The target is caffeoyl-CoA O-methyltransferase.

Target sequence: MISSGRSFDFAFIDADKKNYDSYYEACLRLLRSGGLIVVDNALWGGQVMDSSFTDADTVAIRNLNEKIRDDERVDASLLSVGDGVYLARKR

Starting minibinder sequence: RAAFLMRRDGDDLRVLYIHDGRITPAVFRPRQIRLPERLARALVRDDERAVARTEREIDREGRRESEAQSQAMVQAARAFAALARAAQ

A model of the two together, with the target as the first chain:
């Protein structure tokens, strides 16, 4: 049973990096169409762009960025403000 | 640090605060919504005195309601600050 009155409008992810994929998927399930996901620290000092960084946190952020980029469920934009902000609007 | 979701419900703000796999619901009444907004503005301006003052007010709300409520308010402020910076 699904109730439209319990769908969420907005989600913010700035948490333990290893769980980013799980949080993103949970947020997409809970958001209404047109809802917005904001992932903070998406560029993480530029480390995600430099393949020589292979630590678990950088890999998790990089993997999520690639997922969001290719995700047909959202309209997304990665902004280079601060330490990077990925905006994803659920279709 | 946490993930959270929120939605408007009339004048209230309904929030799910997710930390370490645990999901904690909260409801911010209108007075309580103003605190995260004020903290966000102070963070964007880098106004250390306003940040400290507003954090003390959030701590007082947490002592009256719950620590989870005050933690959710701080996370909401961080989200609002990130959005404000992204907007321009």
């Amino acid at each position: 049973m699904i109730s439209s009155g319990r769908s969420f409008d907005f989600a913010f992810i700035d948490a333990d990096k290893k769980n980013y994929d799980s949080y993103y998927e949970a947020c997409l399930r809970l958001l209404r169409s047109g809802g917005l996901i904001v992932v903070d620290n998406a560029l993480w000092g530029g480390q995600v762009m430099d393949s020589s960084f292979t630590d678990a946190d950088t890999v998790a952020i990089r993997n999520l960025n690639e997922k969001i980029r290719d995700d047909e469920r959202v309209d997304a934009s990665l902004l280079s403000v601060g330490d990077g902000v990925y905006l994803a609007r659920k279709r | 640090r946490a993930a959270f979701l929120m939605r408007r419900d009339g004048d209230d703000l309904r929030v799910l605060y997710i930390h370490d796999g645990r999901i904690t619901p909260a409801v911010f009444r209108p007075r309580q919504i103003r605190l995260p907004e004020r903290l966000a503005r102070a963070l964007v301006r880098d106004d250390e005195r306003a940040v400290a003052r507003t954090e003390r007010e959030i701590d007082r709300e947490g002592r009256r309601e719950s620590e989870a409520q005050s933690q959710a308010m701080v996370q909401a402020a961080r989200a609002f600050a990130a959005l404000a910076r992204a907007a321009q």

The structures and the effects of each sequence change are all inferred by computation, and none is measured.

Relative to the starting design, Phe4Leu and Gln75Glu make the minibinder a poorer predicted binder. Binder Phe4, on the first strand, forms a backbone hydrogen bond with target Phe12 and rests against that residue. Leucine keeps the bond but loses the packing. On the binder's third helix, Gln75 only grazes target Phe12 and Asp14, and glutamate makes no lasting contact. The lost nonpolar contact may be the cost, though a new negative charge near an aspartate could also contribute.

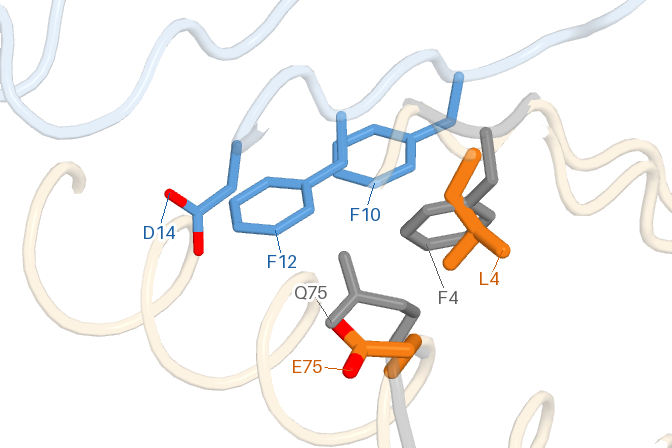
Phe4Leu and Gln75Glu beside target Phe10, Phe12 and Asp14, with old side chains in gray, new ones in orange and target residues in blue. Dashes in these pictures mark polar contacts in a single prediction; only those that persist from model to model count as bonds in the text.

In the second step, the predicted effect of Arg7Thr and Ala79Val on binding is strongly detrimental. Binder Arg7, on the first strand, lies against target Arg6 and Phe8, while binder Ala79, on the third helix, fits against target Phe10 and Phe12. The variant cannot be placed reliably on the target, so its contacts are unknown. Threonine may lack arginine's reach, or valine may crowd a space suited to alanine.

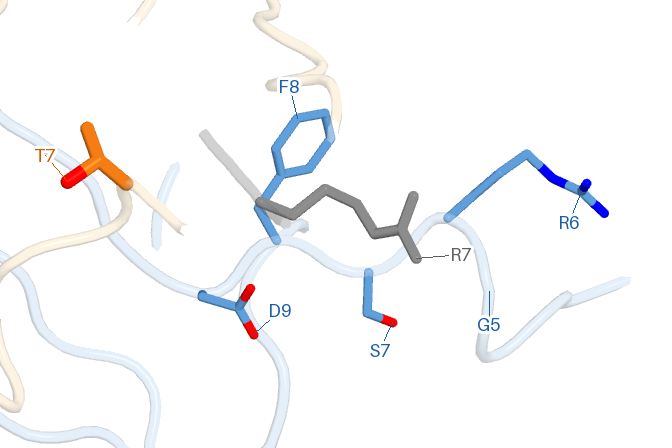
Arg7Thr, laid onto the earlier design's pose, near target Arg6, Ser7, Phe8 and Asp9.

The next variant carries Arg1Thr, Met6Val and Asp20Trp, and the computed verdict is that they greatly destabilize binding. Binder Met6 ties the first strand to the backbone of target Asp9 and Phe10, and also packs against Phe10. The two binder loop residues are more peripheral, with Arg1 brushing target Asp14 and Ala15, and Asp20 brushing target Tyr23. No dependable arrangement emerges for the variant. Trading long, flexible methionine for short, branched valine is a plausible cause, but so is the bulk of tryptophan.

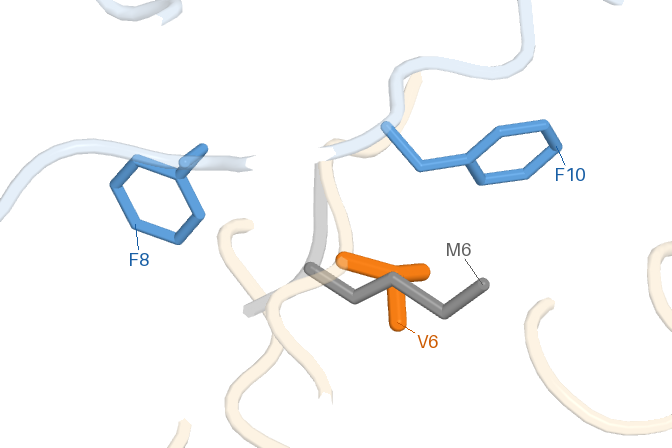
Met6Val beside target Phe8 and Phe10.

Once Arg1Gly and Phe4Ile are introduced, the predicted interaction strengthens greatly. Glycine, like the arginine before it, only skims target Asp14 and Ala15. Isoleucine preserves both the backbone bond and the packing with target Phe12. Along the third helix, binder Ala82 now meets that same Phe12, while binder Leu83 loses touch with target Val38. Isoleucine favors strand conformations and is smaller than phenylalanine, so it may let strand and helix share the target's ring, although its effect cannot be separated from glycine's. Both replacements are carried forward in the best design so far.

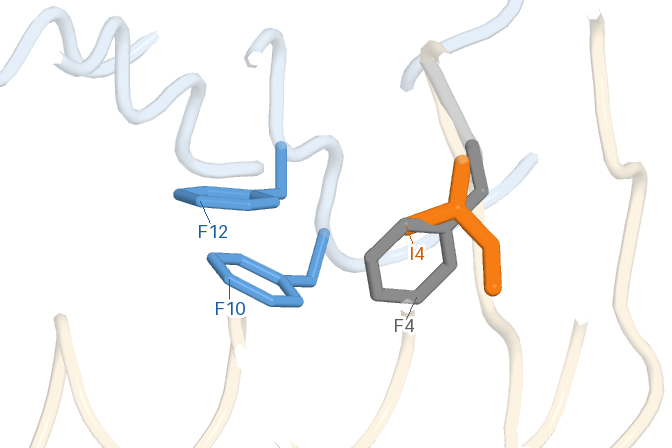
Phe4Ile beside target Phe10 and Phe12.

For Ile4Val with Leu16Met, the call is that predicted binding is sharply down from the best design so far. Valine retains the backbone bond and packing with target Phe12. Methionine, on the binder's second strand, leans on target Phe8 just as leucine does. Valine is one carbon smaller than isoleucine and methionine is more flexible than leucine, but the contacts themselves do not explain the drop.

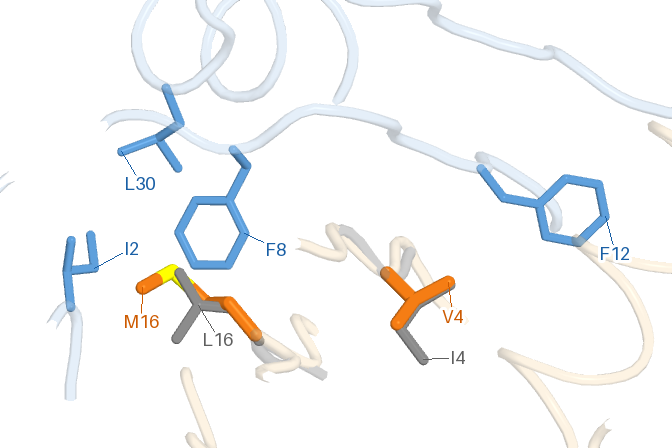
Ile4Val and Leu16Met with target Phe8, Phe12 and Leu30.

With Arg14Leu and Gln75Met, the binder is predicted to hold the target about as tightly. Binder position 14, on the second strand, hardly reaches target Phe8 with either side chain. Binder Gln75 now packs against target Phe12 and hydrogen-bonds to the backbone of target Asp14, whereas methionine packs against both without that bond. Binder Arg7 gains contact with target Asp9 and binder Arg78 gains a salt bridge to target Asp14, but binder Arg8 loses its backbone bond to target Asp9. These exchanges may cancel, and neither replacement is kept.

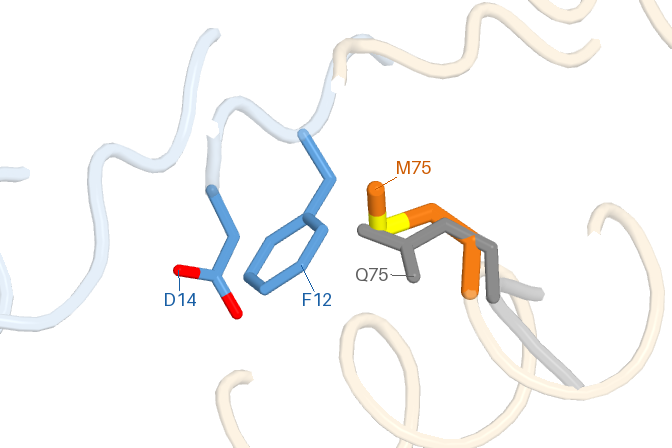
Gln75Met beside target Phe12 and Asp14.

Relative to the best design so far, Leu5Phe, Asp20Leu and Leu83Glu give a far poorer predicted binder. Binder Leu5, on the first strand, nestles among target Phe8, Ala11, Cys27 and Leu30, and binder Leu83 touches target Phe10. Binder Asp20 sits near the like charge of target Asp16. The variant has no trustworthy placement. Any relief from removing that repulsion may be outweighed by forcing a ring into leucine's pocket or by putting a charge against a nonpolar surface.

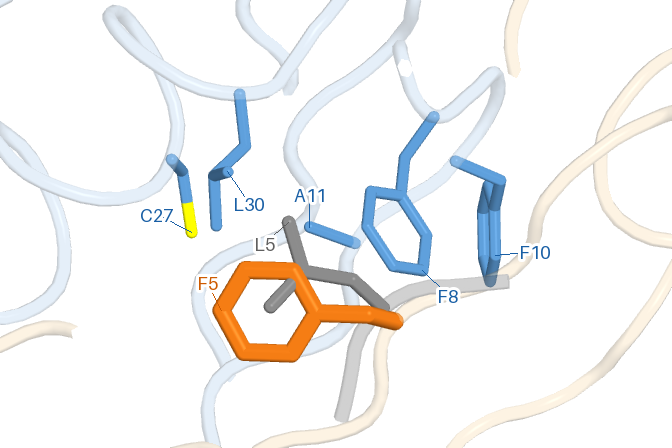
Leu5Phe among target Phe8, Phe10, Ala11, Cys27 and Leu30.

In the eighth step, the computed effect of Ile4Val and Ile18Met on binding is roughly neutral. Valine again maintains the contacts with target Phe12, and methionine takes over the second strand's packing against target Tyr23. Binder Leu5 adds a contact with target Leu31, and binder Asp20 adds backbone hydrogen bonds to target Asp16 and Tyr23, while binder Arg8 loses its bond to target Asp9. Valine at position 4 is therefore tolerable in some company, but the best design so far stays unchanged.

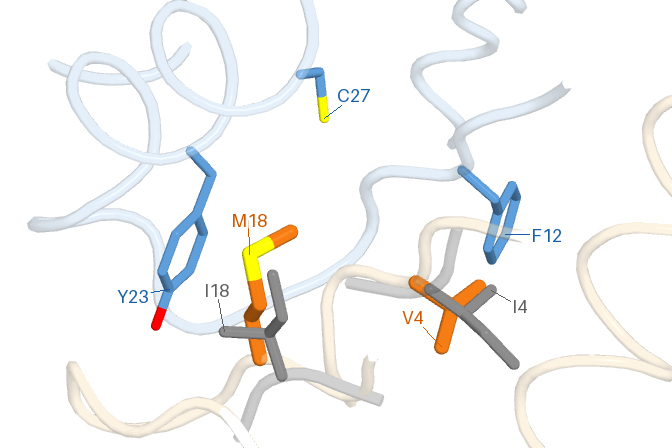
Ile4Val and Ile18Met with target Phe12, Tyr23 and Cys27.

Another variant combines Ala2Ser, Ile4Val and Gln75Val, and the verdict is a predicted destabilization of binding. Serine keeps the first strand's backbone bond with target Asp14, and binder Val4 keeps its contacts with target Phe12. Binder Val75 still touches that ring but cannot supply glutamine's hydrogen bond to the target backbone. Binder Arg78 gains a salt bridge to target Asp14, while binder Ala82 comes away from target Phe12. A less snug helix could be responsible, though no single replacement can be blamed.

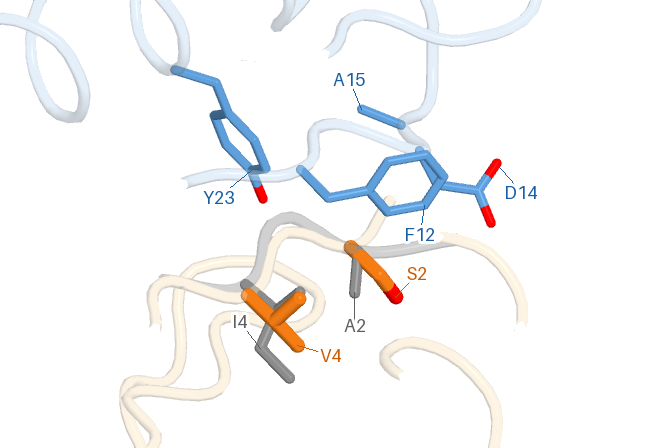
Ala2Ser and Ile4Val near target Phe12, Asp14, Ala15 and Tyr23.

Once Met6Phe and Arg8Pro are introduced, the modelled interaction weakens severely. Both positions belong to the binder's first strand, where Met6 pairs with the backbone of target Asp9 and Phe10, and the backbone of binder Arg8 bonds to target Asp9. The variant's position on the target is too uncertain to read. Proline lacks a backbone amide hydrogen and tends to disrupt strands, so it may spoil this pairing. Rigid phenylalanine may also fit against target Phe10 less easily than methionine does.

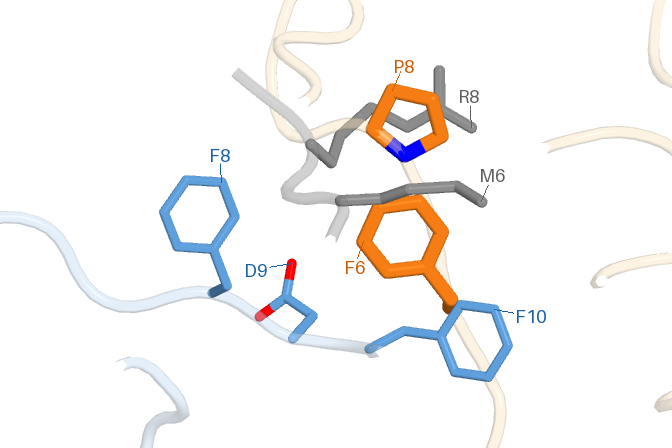
Met6Phe and Arg8Pro, laid onto the earlier design's pose, beside target Phe8, Asp9 and Phe10.

The call for Ile4Tyr with Leu16Asp is that expected binding is steeply down. Binder Ile4 and Leu16 cover target Phe12 and Phe8, respectively, and no convincing complex is obtained after their replacement. Tyrosine brings a large ring and a hydroxyl group, while aspartate puts a charge where a hydrocarbon meets an aromatic ring. Burying polar groups without partners is generally costly, so either could be at fault.

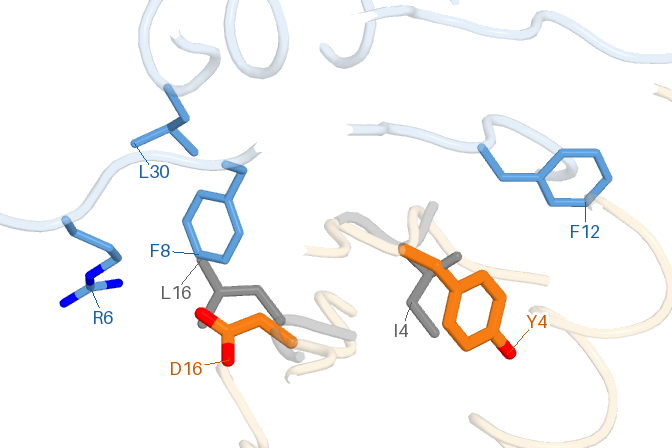
Ile4Tyr and Leu16Asp with target Arg6, Phe8, Phe12 and Leu30.

With Arg14Asp, Ile23Glu and Ala86Ile, the binder is predicted to grip the target more tightly. Where binder Arg14 only grazes target Phe8, aspartate forms a salt bridge with target Arg6. On the third helix, binder Ala86 scarcely reaches target Leu79, whereas the larger isoleucine packs against target Val85. Binder position 23, on the third strand, goes from no stable contact to a faint one with target Leu30. Binder Asp20 also gains a backbone bond to target Tyr23, as binder Arg8 loses its own to target Asp9. The charge pair and added nonpolar contact are likely contributors, and all three replacements join the best design so far.

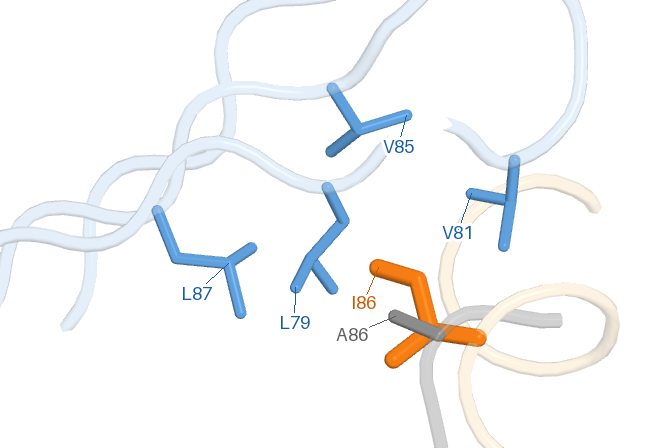
Ala86Ile near target Leu79, Val81, Val85 and Leu87.

Relative to this updated design, Arg7Glu and His19Ser make for a much poorer predicted binder. Although binder Arg7 lies near the positive charge of target Arg6, it hydrogen-bonds to the backbone of target Ser7 and rests on target Phe8. Glutamate retains only the Phe8 contact. Binder position 19, on the second strand, just brushes target Tyr23 either way. Binder Arg78 gains a salt bridge to target Asp14, evidently without compensating. The lost hydrogen bond may matter more than the removal of a like-charge pair.

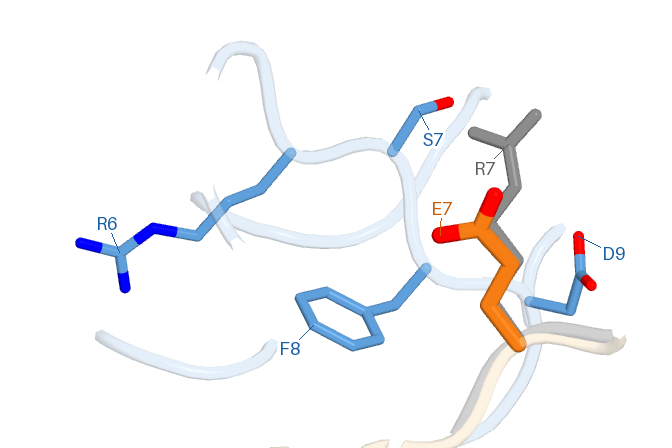
Arg7Glu beside target Arg6, Ser7, Phe8 and Asp9.

In the following step, the modelled effect of Leu5Ile and Arg7Met on binding is highly unfavorable. Binder Leu5 contacts target Phe8, Ala11, Cys27, Leu30 and Leu31. Isoleucine, which branches closer to the backbone, keeps all but Leu31. Methionine preserves the packing against target Phe8 but, like glutamate, gives up the bond to target Ser7. This again suggests a role for arginine's hydrogen-bonding tip, though the altered fit at position 5 could matter as much.

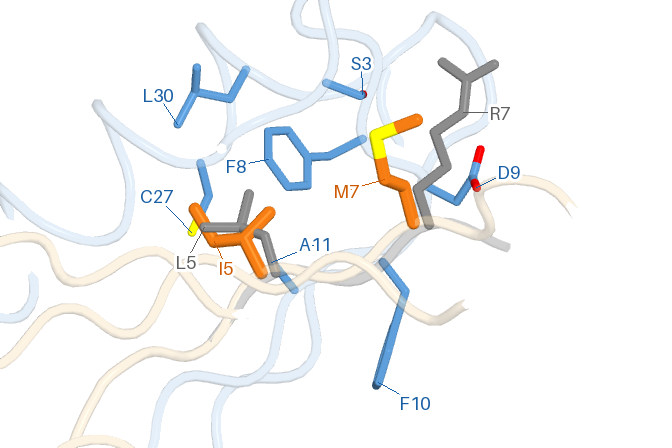
Leu5Ile and Arg7Met with target Phe8, Ala11, Cys27 and Leu30.

For the variant bearing Leu16Met, Gln75Val and Ala82Val, the computed verdict is about neutral for binding. Methionine stays against target Phe8. Binder position 75 exchanges its hydrogen bond to the backbone of target Asp14 for packing against target Phe12. Binder Val82 keeps alanine's contact with that ring and also reaches target Val85, while binder Ala3 picks up target Ile13. Extra nonpolar contact may offset the missing bond. The best design so far is retained.

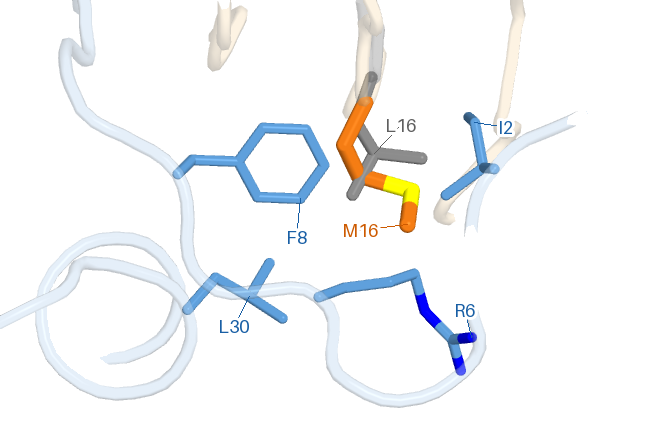
Leu16Met near target Ile2, Arg6, Phe8 and Leu30.

Once Gly1Ala, Ala2Ser and Gln75Lys are introduced, the predicted interaction weakens greatly. Unlike the loosely engaged glycine, binder Ala1 packs against target Asp16 and makes a backbone bond to target Tyr23. Binder Ser2 adds a further hydrogen bond to the backbone of target Asp14. Lysine, however, loses glutamine's bond to that residue and finds no steady partner, and binder Arg78 leaves target Phe12. The losses along the helix may outweigh the gains at the chain's start.

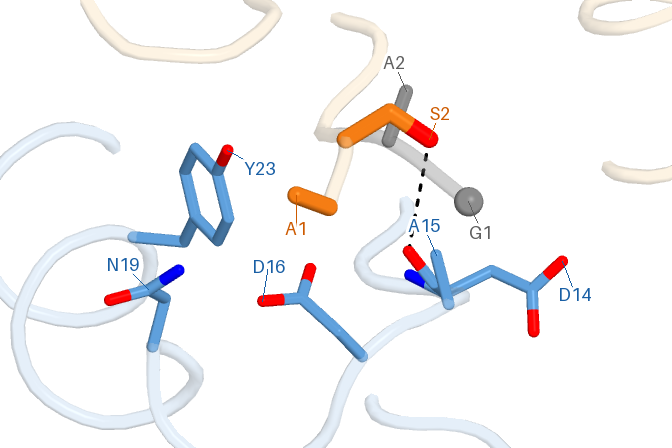
Ala2Ser and Gly1Ala near target Asp14, Ala15, Asp16, Asn19 and Tyr23.

The best design overall comes from the twelfth step and carries Arg1Gly, Phe4Ile, Arg14Asp, Ile23Glu and Ala86Ile. It is predicted to bind far better than the start, and its interface is modelled with confidence.

Final sequence: GAAILMRRDGDDLDVLYIHDGRETPAVFRPRQIRLPERLARALVRDDERAVARTEREIDREGRRESEAQSQAMVQAARAFAALARIAQ

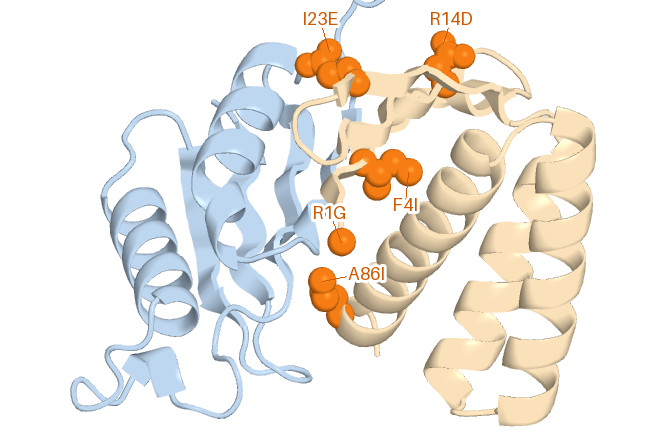
The whole final complex, with the target in pale blue, the binder in pale orange and side chains that differ from the start as orange spheres.

For this target, the predictions favor a binder strand whose positions 2, 4 and 6 pair with the backbone of target Asp14, Phe12, Phe10 and Asp9, surrounded by well-fitted nonpolar side chains. Binder Ile4 covers target Phe12, binder Met6 covers target Phe10, and binder Leu5 fills the pocket between target Phe8, Ala11 and the helix bearing Cys27, Leu30 and Leu31. Binder Leu16 adds cover for target Phe8, as binder Ala3 and Ile18 do for target Tyr23. The binder's third helix completes the patch, setting small Ala79 and Ala82 and larger Leu83 and Ile86 against target Phe10, Phe12 and Val85.

At the edges, the predictions favor binder Arg7 donating a hydrogen bond to target Ser7, and an acidic residue at binder position 14 facing target Arg6. Binder position 75 accepts glutamine or, in some combinations, a nonpolar side chain. Because the replacements come in groups, the warnings are tentative: avoid proline in the pairing strand, aromatic rings at binder positions 4 to 6, extra bulk at 79, and charges at 16, 75 or 83.